A binder for the bacteriophage T5 Orf172 DNA-binding domain-containing protein from Pricia sp. has to cover a surface where nonpolar and polar side chains are interleaved. The target's helices present V59, V63 and Y97 alongside R62, H86, Q93 and Q94, and its loops add Y78, I82 and R83. Burying the nonpolar groups is generally favorable, but burying the polar ones costs them their water, which a partner must somehow repay.

The target sequence is: MVYYLYIINCVGTDYYKIGVSDRPKSRVVTLQTGCPYCLELVKKYAFKTKLEAYAAEAVTHRVLNDHLVHGEWFKLKYFKLIRWEHITKGNRQQKEYAYRARLLSQQ

The starting binder is a nanobody: QVQLVETGGGLVQAGGSLRLSCATSGFISNSHVSGWYRQAPGKERELVASIILEVYTKYADSVKGRFTISRDNAKNTISLEMNSLKPDDTAVYYCNIESVVDPEDNNWGQGTQVTVSS

Predicted structure:
């Protein structure tokens, strides 16, 4: 089973949701029912395991933390210029370490 | 505006070691990629090593296993430990800090010369 780190945009805005799902297109449909903006899936990154996908989510959220609005929503003025390779191409051990470090820092 | 100052360059025999340091005047955030680049005469500047989140490192193939990049947030420094140096490593080494989210947040040092004699 493949898991995705997905990025959803509120179309016409700088607001992006970054999360994990095995079915990101279905996730957009579910989220749309509660959102007045048209939602669009703008990126997805495949991972072999759920742990790797959640680790990638944690790393991404940590890198973007200064732009957090609330929940998993971010305001990203320069979204198209973000160099995602620095975030998504880390090896599994690096991702898992960063994930554990995030959990400890939340206290 | 962040200022970067490199130190630790010099002349060293082949097989020797050097440690480069880059002192920053500003805070290095989670969204910053910190790196070392080098430029030999007549060649383009190339990435040597980069680091984000203290743990996500990348290295040029030519330096893997010999060079180590690290970041010390308490000291606002970025270091490059260079071992088993070769004459081909001779170059000016530049420190760089840039944001992965803000293209206007990109800063370079003035460079430090590393010369490896045979």

All structures and binding effects described here are computed, and none has been measured. Residues are numbered sequentially along each chain, without an antibody numbering scheme.

At the start, CDR1 lies against the target's R62 and V63, while CDR2 reaches from there to V59, Q94 and Y97. CDR3 meets the target's R83, H86 and the loop residues around Y78. Each step alters the best design so far, called the incumbent.

I52L/K58N, in CDR2, leaves predicted binding about the same. Leucine rests on the target's V63 just as isoleucine does, and position 58 has no steady contact with either side chain. The starting design remains the incumbent.

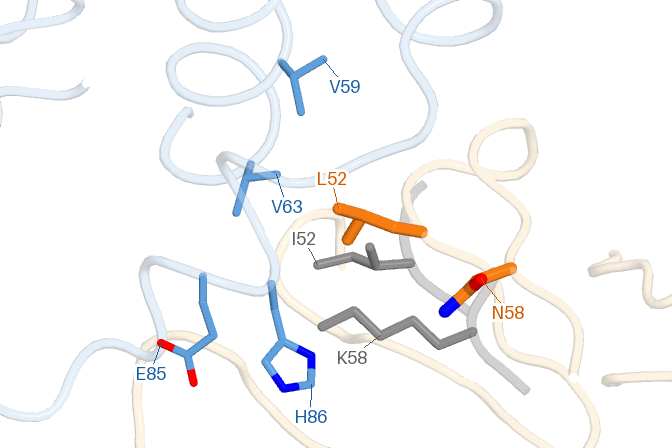
I52L/K58N near the target's V59, V63, E85 and H86, with old side chains in gray, new ones in orange and target residues in blue. Each close-up shows one of several predicted models, with close polar atoms joined by dashes; some don't hold up in repeat predictions, and the text doesn't count them.

L53N/E54D is predicted to diminish binding and is dropped. In the incumbent, L53 lies against the target's R62 and V63, whereas E54 has no steady partner. The variant cannot be placed with confidence, so its contacts are unknown. Putting an amide on a nonpolar patch is the likelier cost, although the substitutions are not separated.

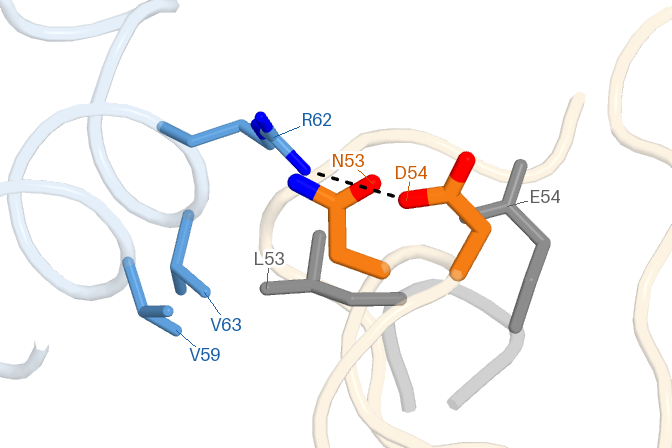
L53N/E54D with the target's V59, R62 and V63.

With Y56L/T57N, predicted affinity increases. The smaller leucine keeps contact with the target's V59 and Q94 and adds Q93, giving up the tyrosine's contacts with G90 and K95. Where T57 only grazes the target's Q94, N57 hydrogen-bonds to Q93 through both backbone and side chain. The binder's L53 also reaches the target's Y97, though N30 loses its hydrogen bond to the R62 backbone. CDR2 appears to seat better on this helix, and the pair enters the incumbent.

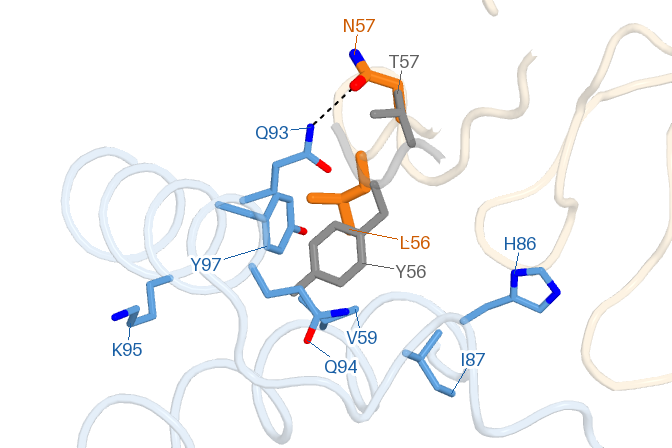
Y56L/T57N among the target's V59, Q93, Q94, K95 and Y97.

V100L, in CDR3, brings a predicted gain and is kept. Both residues make a backbone-to-backbone hydrogen bond with the target's R83 and touch H86, but leucine also reaches V63 and lies along R83. Its extra length plausibly fills space that valine leaves open, outweighing the contacts lost by the binder's V33 and I52.

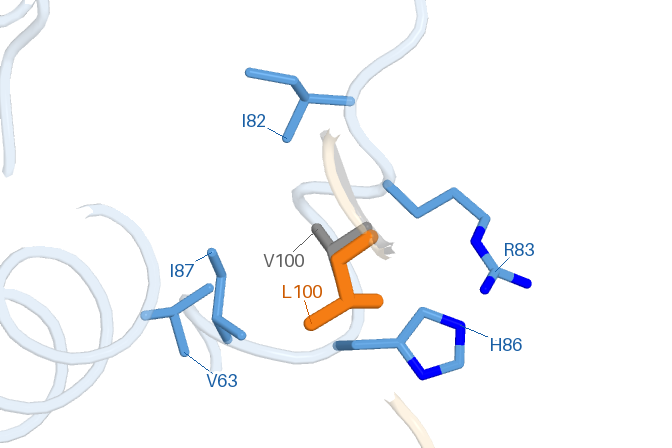
V100L beside the target's V63, I82, R83, H86 and I87.

After L56W, predicted binding is much weaker. Tryptophan still touches the target's V59 and Q94, but trades Q93 for G90. The binder's N57 loses its hydrogen bonds to Q93, and L53 leaves the target's Y97. The large ring probably disturbs the seating of the whole loop, so leucine stays.

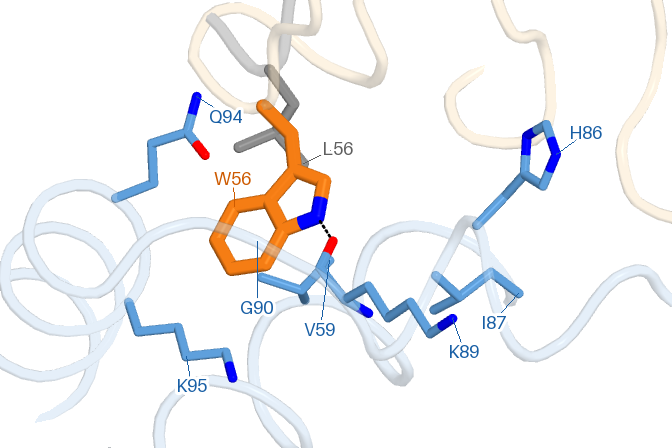
L56W with the target's V59, G90, Q94 and K95.

N30G/V55N/L100A/D102N is predicted to bind far worse and is discarded. It alters residues in all three CDRs, which in the incumbent touch the target's R62, V63, Y97, R83, H86 and Y78. No reliable arrangement of the complex emerges. Cutting L100 back to alanine is a reasonable suspect given the V100L result, but any of the substitutions may contribute.

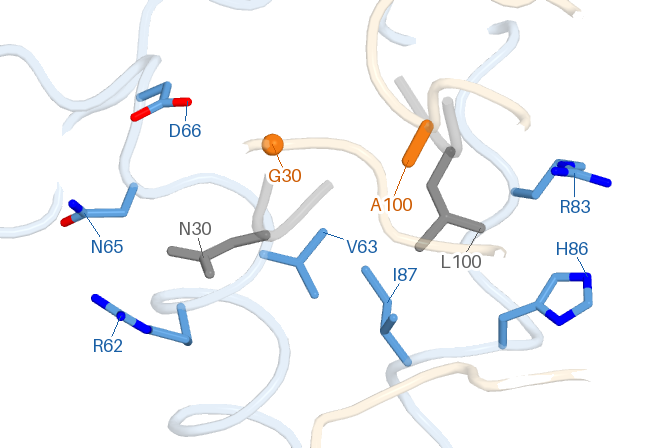
L100A and N30G, laid onto the earlier design's pose, near the target's R62, V63, R83 and H86.

E104L makes no appreciable difference to predicted affinity and is not adopted. Neither side chain at this CDR3 position holds a steady contact, so the added hydrophobic surface apparently has nothing on the target to cover.

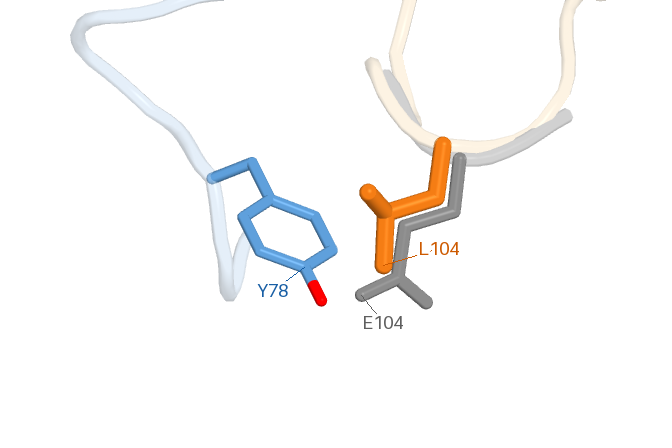
E104L and the target's Y78.

I52L/V55A/E98D/D102L is predicted to boost binding and becomes the incumbent. L52 sits against the target's V63, which I52 by now hardly touches, and A55 retains the contact with Y97. The shorter D98 preserves the salt bridge to the target's R83. L102 replaces a carboxylate against the target's Y78, and a nonpolar side chain should be cheaper to bury on that ring. The credit belongs to the group, especially as I52L showed no benefit in its earlier pairing.

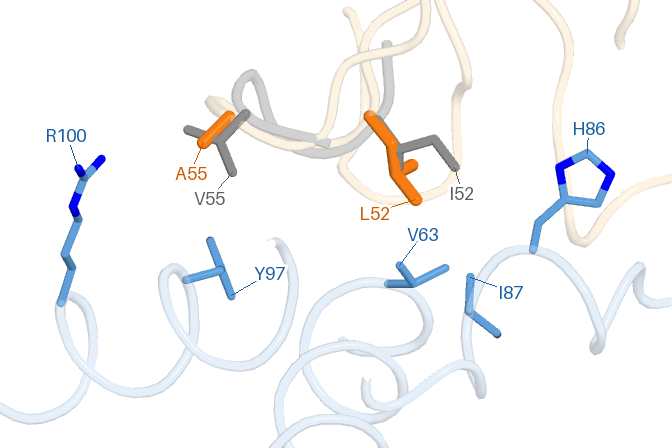
V55A and I52L with the target's V63, H86, I87, Y97 and R100.

A large predicted loss follows S31A/N57Y/L100V/V101F, which is rejected. V100 keeps the backbone hydrogen bond to the target's R83 but gives up leucine's side-chain contacts with R83, H86 and I87. F101 meets the same target residues as valine (L64, H67 and I82), while the binder's P103 comes away from Y78 and L81. Y57 holds the target's Q93 only through its backbone, and position 31 remains marginal. A poorer CDR3 fit is the likely explanation, consistent with the earlier preference for L100.

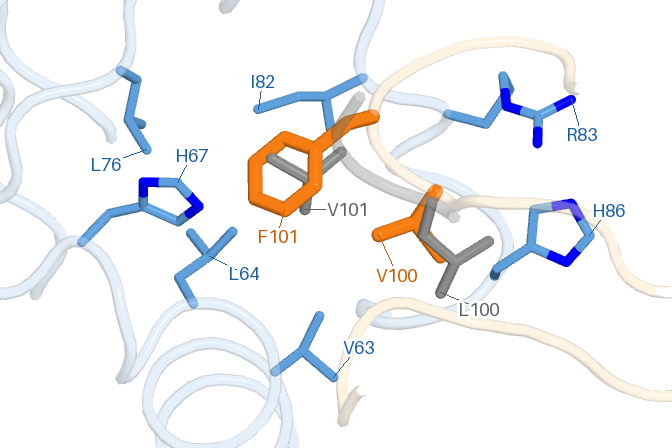
V101F and L100V among the target's L64, H67, I82, R83 and H86.

L100K sharply decreases predicted affinity, and leucine is retained. The variant's position on the target is too uncertain to read contacts from. Lysine would bring a positive charge beside the target's R83, into space where leucine covers H86 and I87, so both repulsion and lost hydration may count against it.

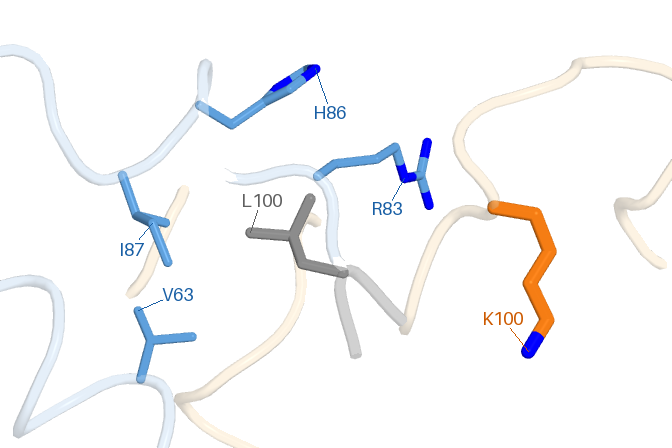
L100K, laid onto the earlier design's pose, with the target's V63, R83, H86 and I87.

L56Y, which restores the starting residue, is predicted to bind far worse. Tyrosine touches the target's V59 and K95, abandoning leucine's contacts with Q93, Q94 and Y97. As with tryptophan, the binder's N57 and L53 lose their holds on Q93 and Y97. A new salt bridge from the binder's E54 to the target's R62 does not compensate, and the incumbent stands.

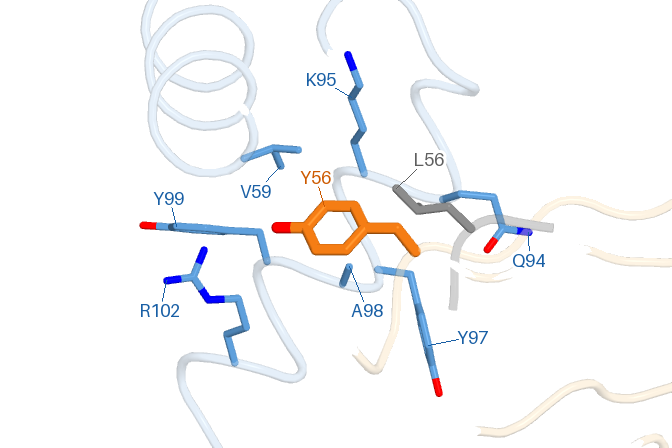
L56Y near the target's V59, Q94, K95 and Y97.

For L56R/P103A, predicted binding is again much weaker, and neither substitution is kept. The binder shifts on the target, with R56 still touching V59 but hydrogen-bonding to the backbone of H86 and I87. The binder's N57 and L53 let go of Q93 and Y97. In CDR3, A103 only brushes the target's L81, where proline lies against both L81 and Y78. The new polar bonds seem a poor exchange for the fit lost in both loops.

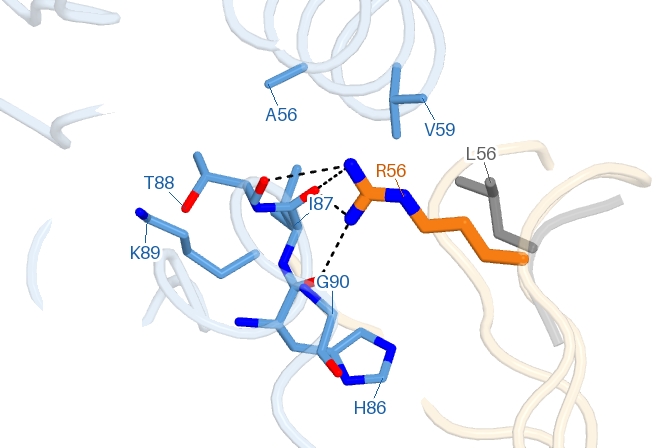
L56R, with the old binder laid onto the new pose, beside the target's V59, H86, I87 and G90.

L53I/D98T gives a predicted loss and is set aside. Isoleucine keeps leucine's contacts with the target's R62, V63 and Y97. Threonine, however, cannot form the salt bridge to the target's R83, and the neighboring S99 loses its backbone hydrogen bond to that residue. This points to position 98 as the main cost, without clearing L53I.

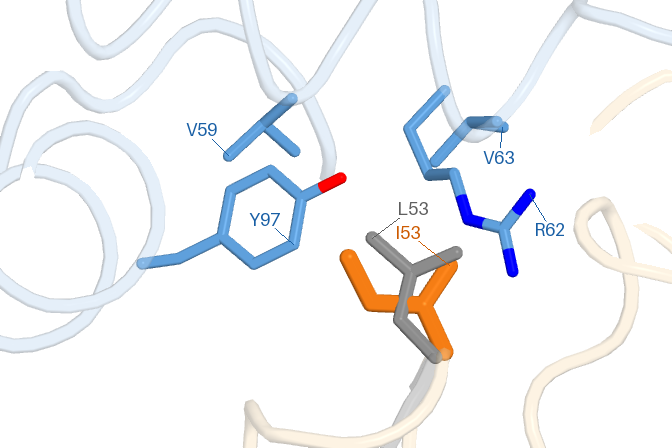
L53I against the target's V59, R62, V63 and Y97.

H32Y, in CDR1, is predicted to bind better and is carried forward. Neither histidine nor tyrosine makes steady contact with the target, so the contacts do not explain the gain. An effect on the binder's own loop conformation is possible.

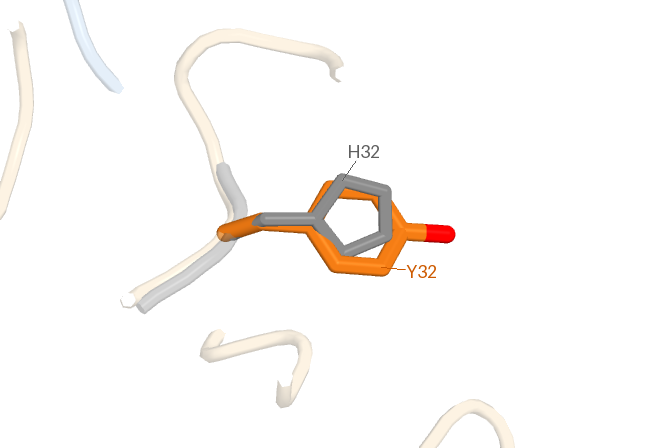
H32Y, with no target residue close enough to be drawn.

S31N/L56F/D98E/S99P is predicted to diminish binding greatly, and the incumbent is unchanged. F56 touches the same target residues as leucine, although N57 loses its side-chain hydrogen bond to Q93. E98 maintains the salt bridge to the target's R83, and N31 is only loosely in contact. P99 loses serine's backbone hydrogen bond to R83; proline lacks an amide hydrogen and restricts the loop's shape. Either the proline or the aromatic ring could account for much of the loss.

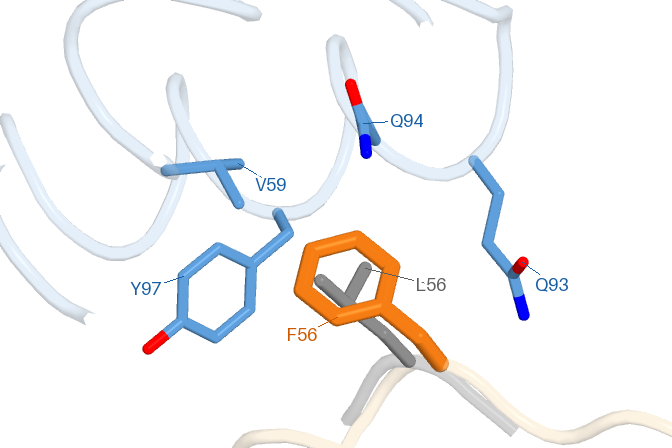
L56F with the target's V59, Q93, Q94 and Y97.

With S29G/L53F/D98G/S99A, predicted affinity decreases steeply and the variant is dropped. No trustworthy model of the complex results. The substitutions remove the side chains that hydrogen-bond to the target's D66 (S29) and pair with its R83 (D98), and put a ring where L53 fits among V59, R62, V63 and Y97. The new glycines may also loosen the loops, and these effects cannot be separated.

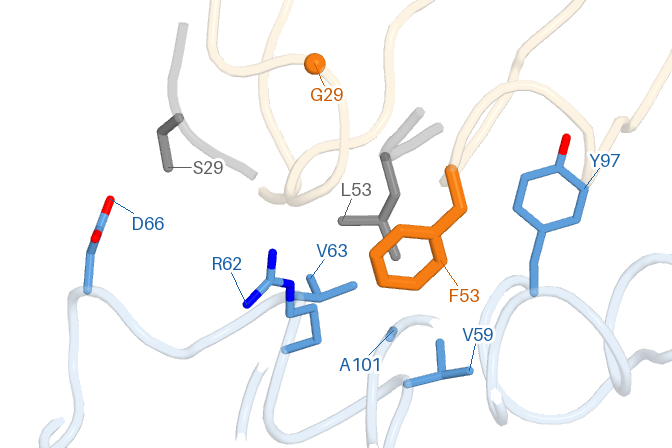
L53F and S29G near the target's V59, R62, V63, D66 and Y97.

L56Y, now in the presence of Y32, once more yields a large predicted loss. Of leucine's partners on the target, tyrosine keeps only Q94. The binder's L53 leaves V63, and N57 loses its side-chain bond to Q93. The details differ from the earlier attempt, but the ring again seems to unsettle its neighbors, and L56 is retained.

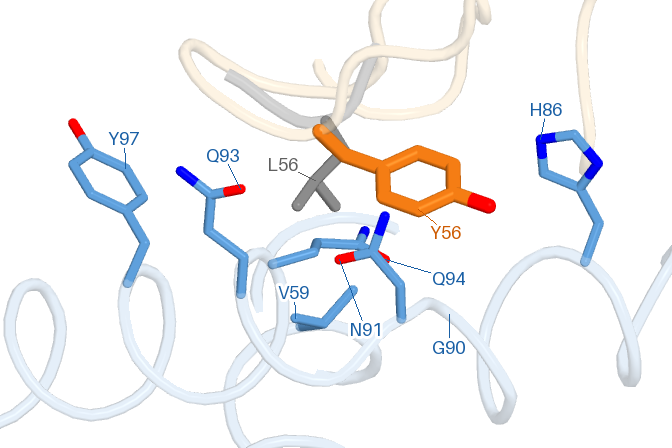
L56Y among the target's V59, G90, Q93, Q94 and Y97.

N57A leaves predicted affinity essentially unchanged, so N57 stays. Alanine keeps the backbone hydrogen bond to the target's Q93 and loses the side-chain one, which therefore seems to contribute little. By inference, the losses at position 56 reflect the fit of CDR2 more than that bond, and leucine probably supplies much of the gain from Y56L/T57N.

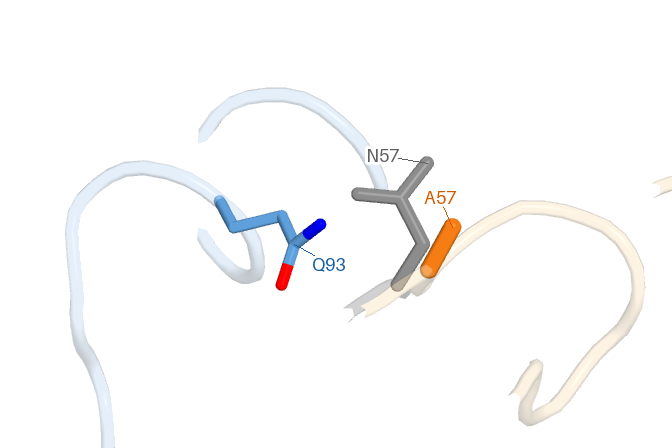
N57A beside the target's Q93.

The best design overall carries H32Y/I52L/V55A/Y56L/T57N/E98D/V100L/D102L. It is predicted to bind far better than the start, with a confidently modelled interface.

Its sequence is: QVQLVETGGGLVQAGGSLRLSCATSGFISNSYVSGWYRQAPGKERELVASILLEALNKYADSVKGRFTISRDNAKNTISLEMNSLKPDDTAVYYCNIDSLVLPEDNNWGQGTQVTVSS

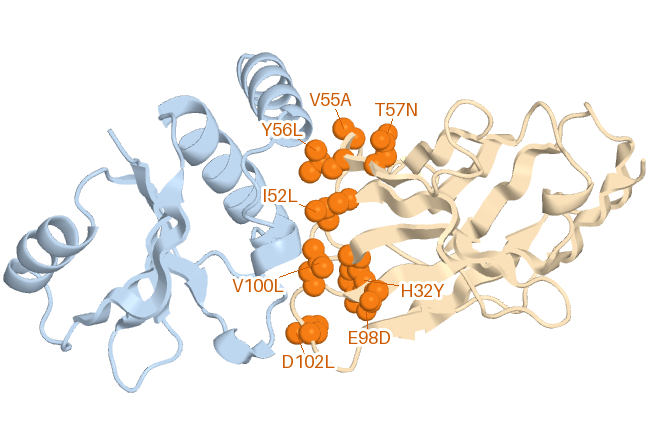
The whole final complex, with the target in pale blue, the binder in pale orange and side chains that differ from the start as orange spheres.

The predictions favor aliphatic side chains of the right size, supported by backbone hydrogen bonds. The clearest preferences are leucine at binder position 56, against the target's V59, Q93, Q94 and Y97, and leucine at 100, against R83 and H86. The binder's L52 and L53 cover the target's V63, while V101, L102 and P103 cover I82, Y78 and L81, though these positions are changed only in combination.

Among polar features, the predictions favor an acidic residue at binder position 98 for the target's R83, and backbone bonds from 99 and 100 to R83 and from 57 to Q93. The N57 side chain appears dispensable, and Y32 helps for reasons the contacts do not reveal. The predictions argue against tyrosine or tryptophan at 56 and against lysine or valine at 100. With less certainty, they also disfavor phenylalanine or arginine at 56, a polar residue at 53 and proline at 99.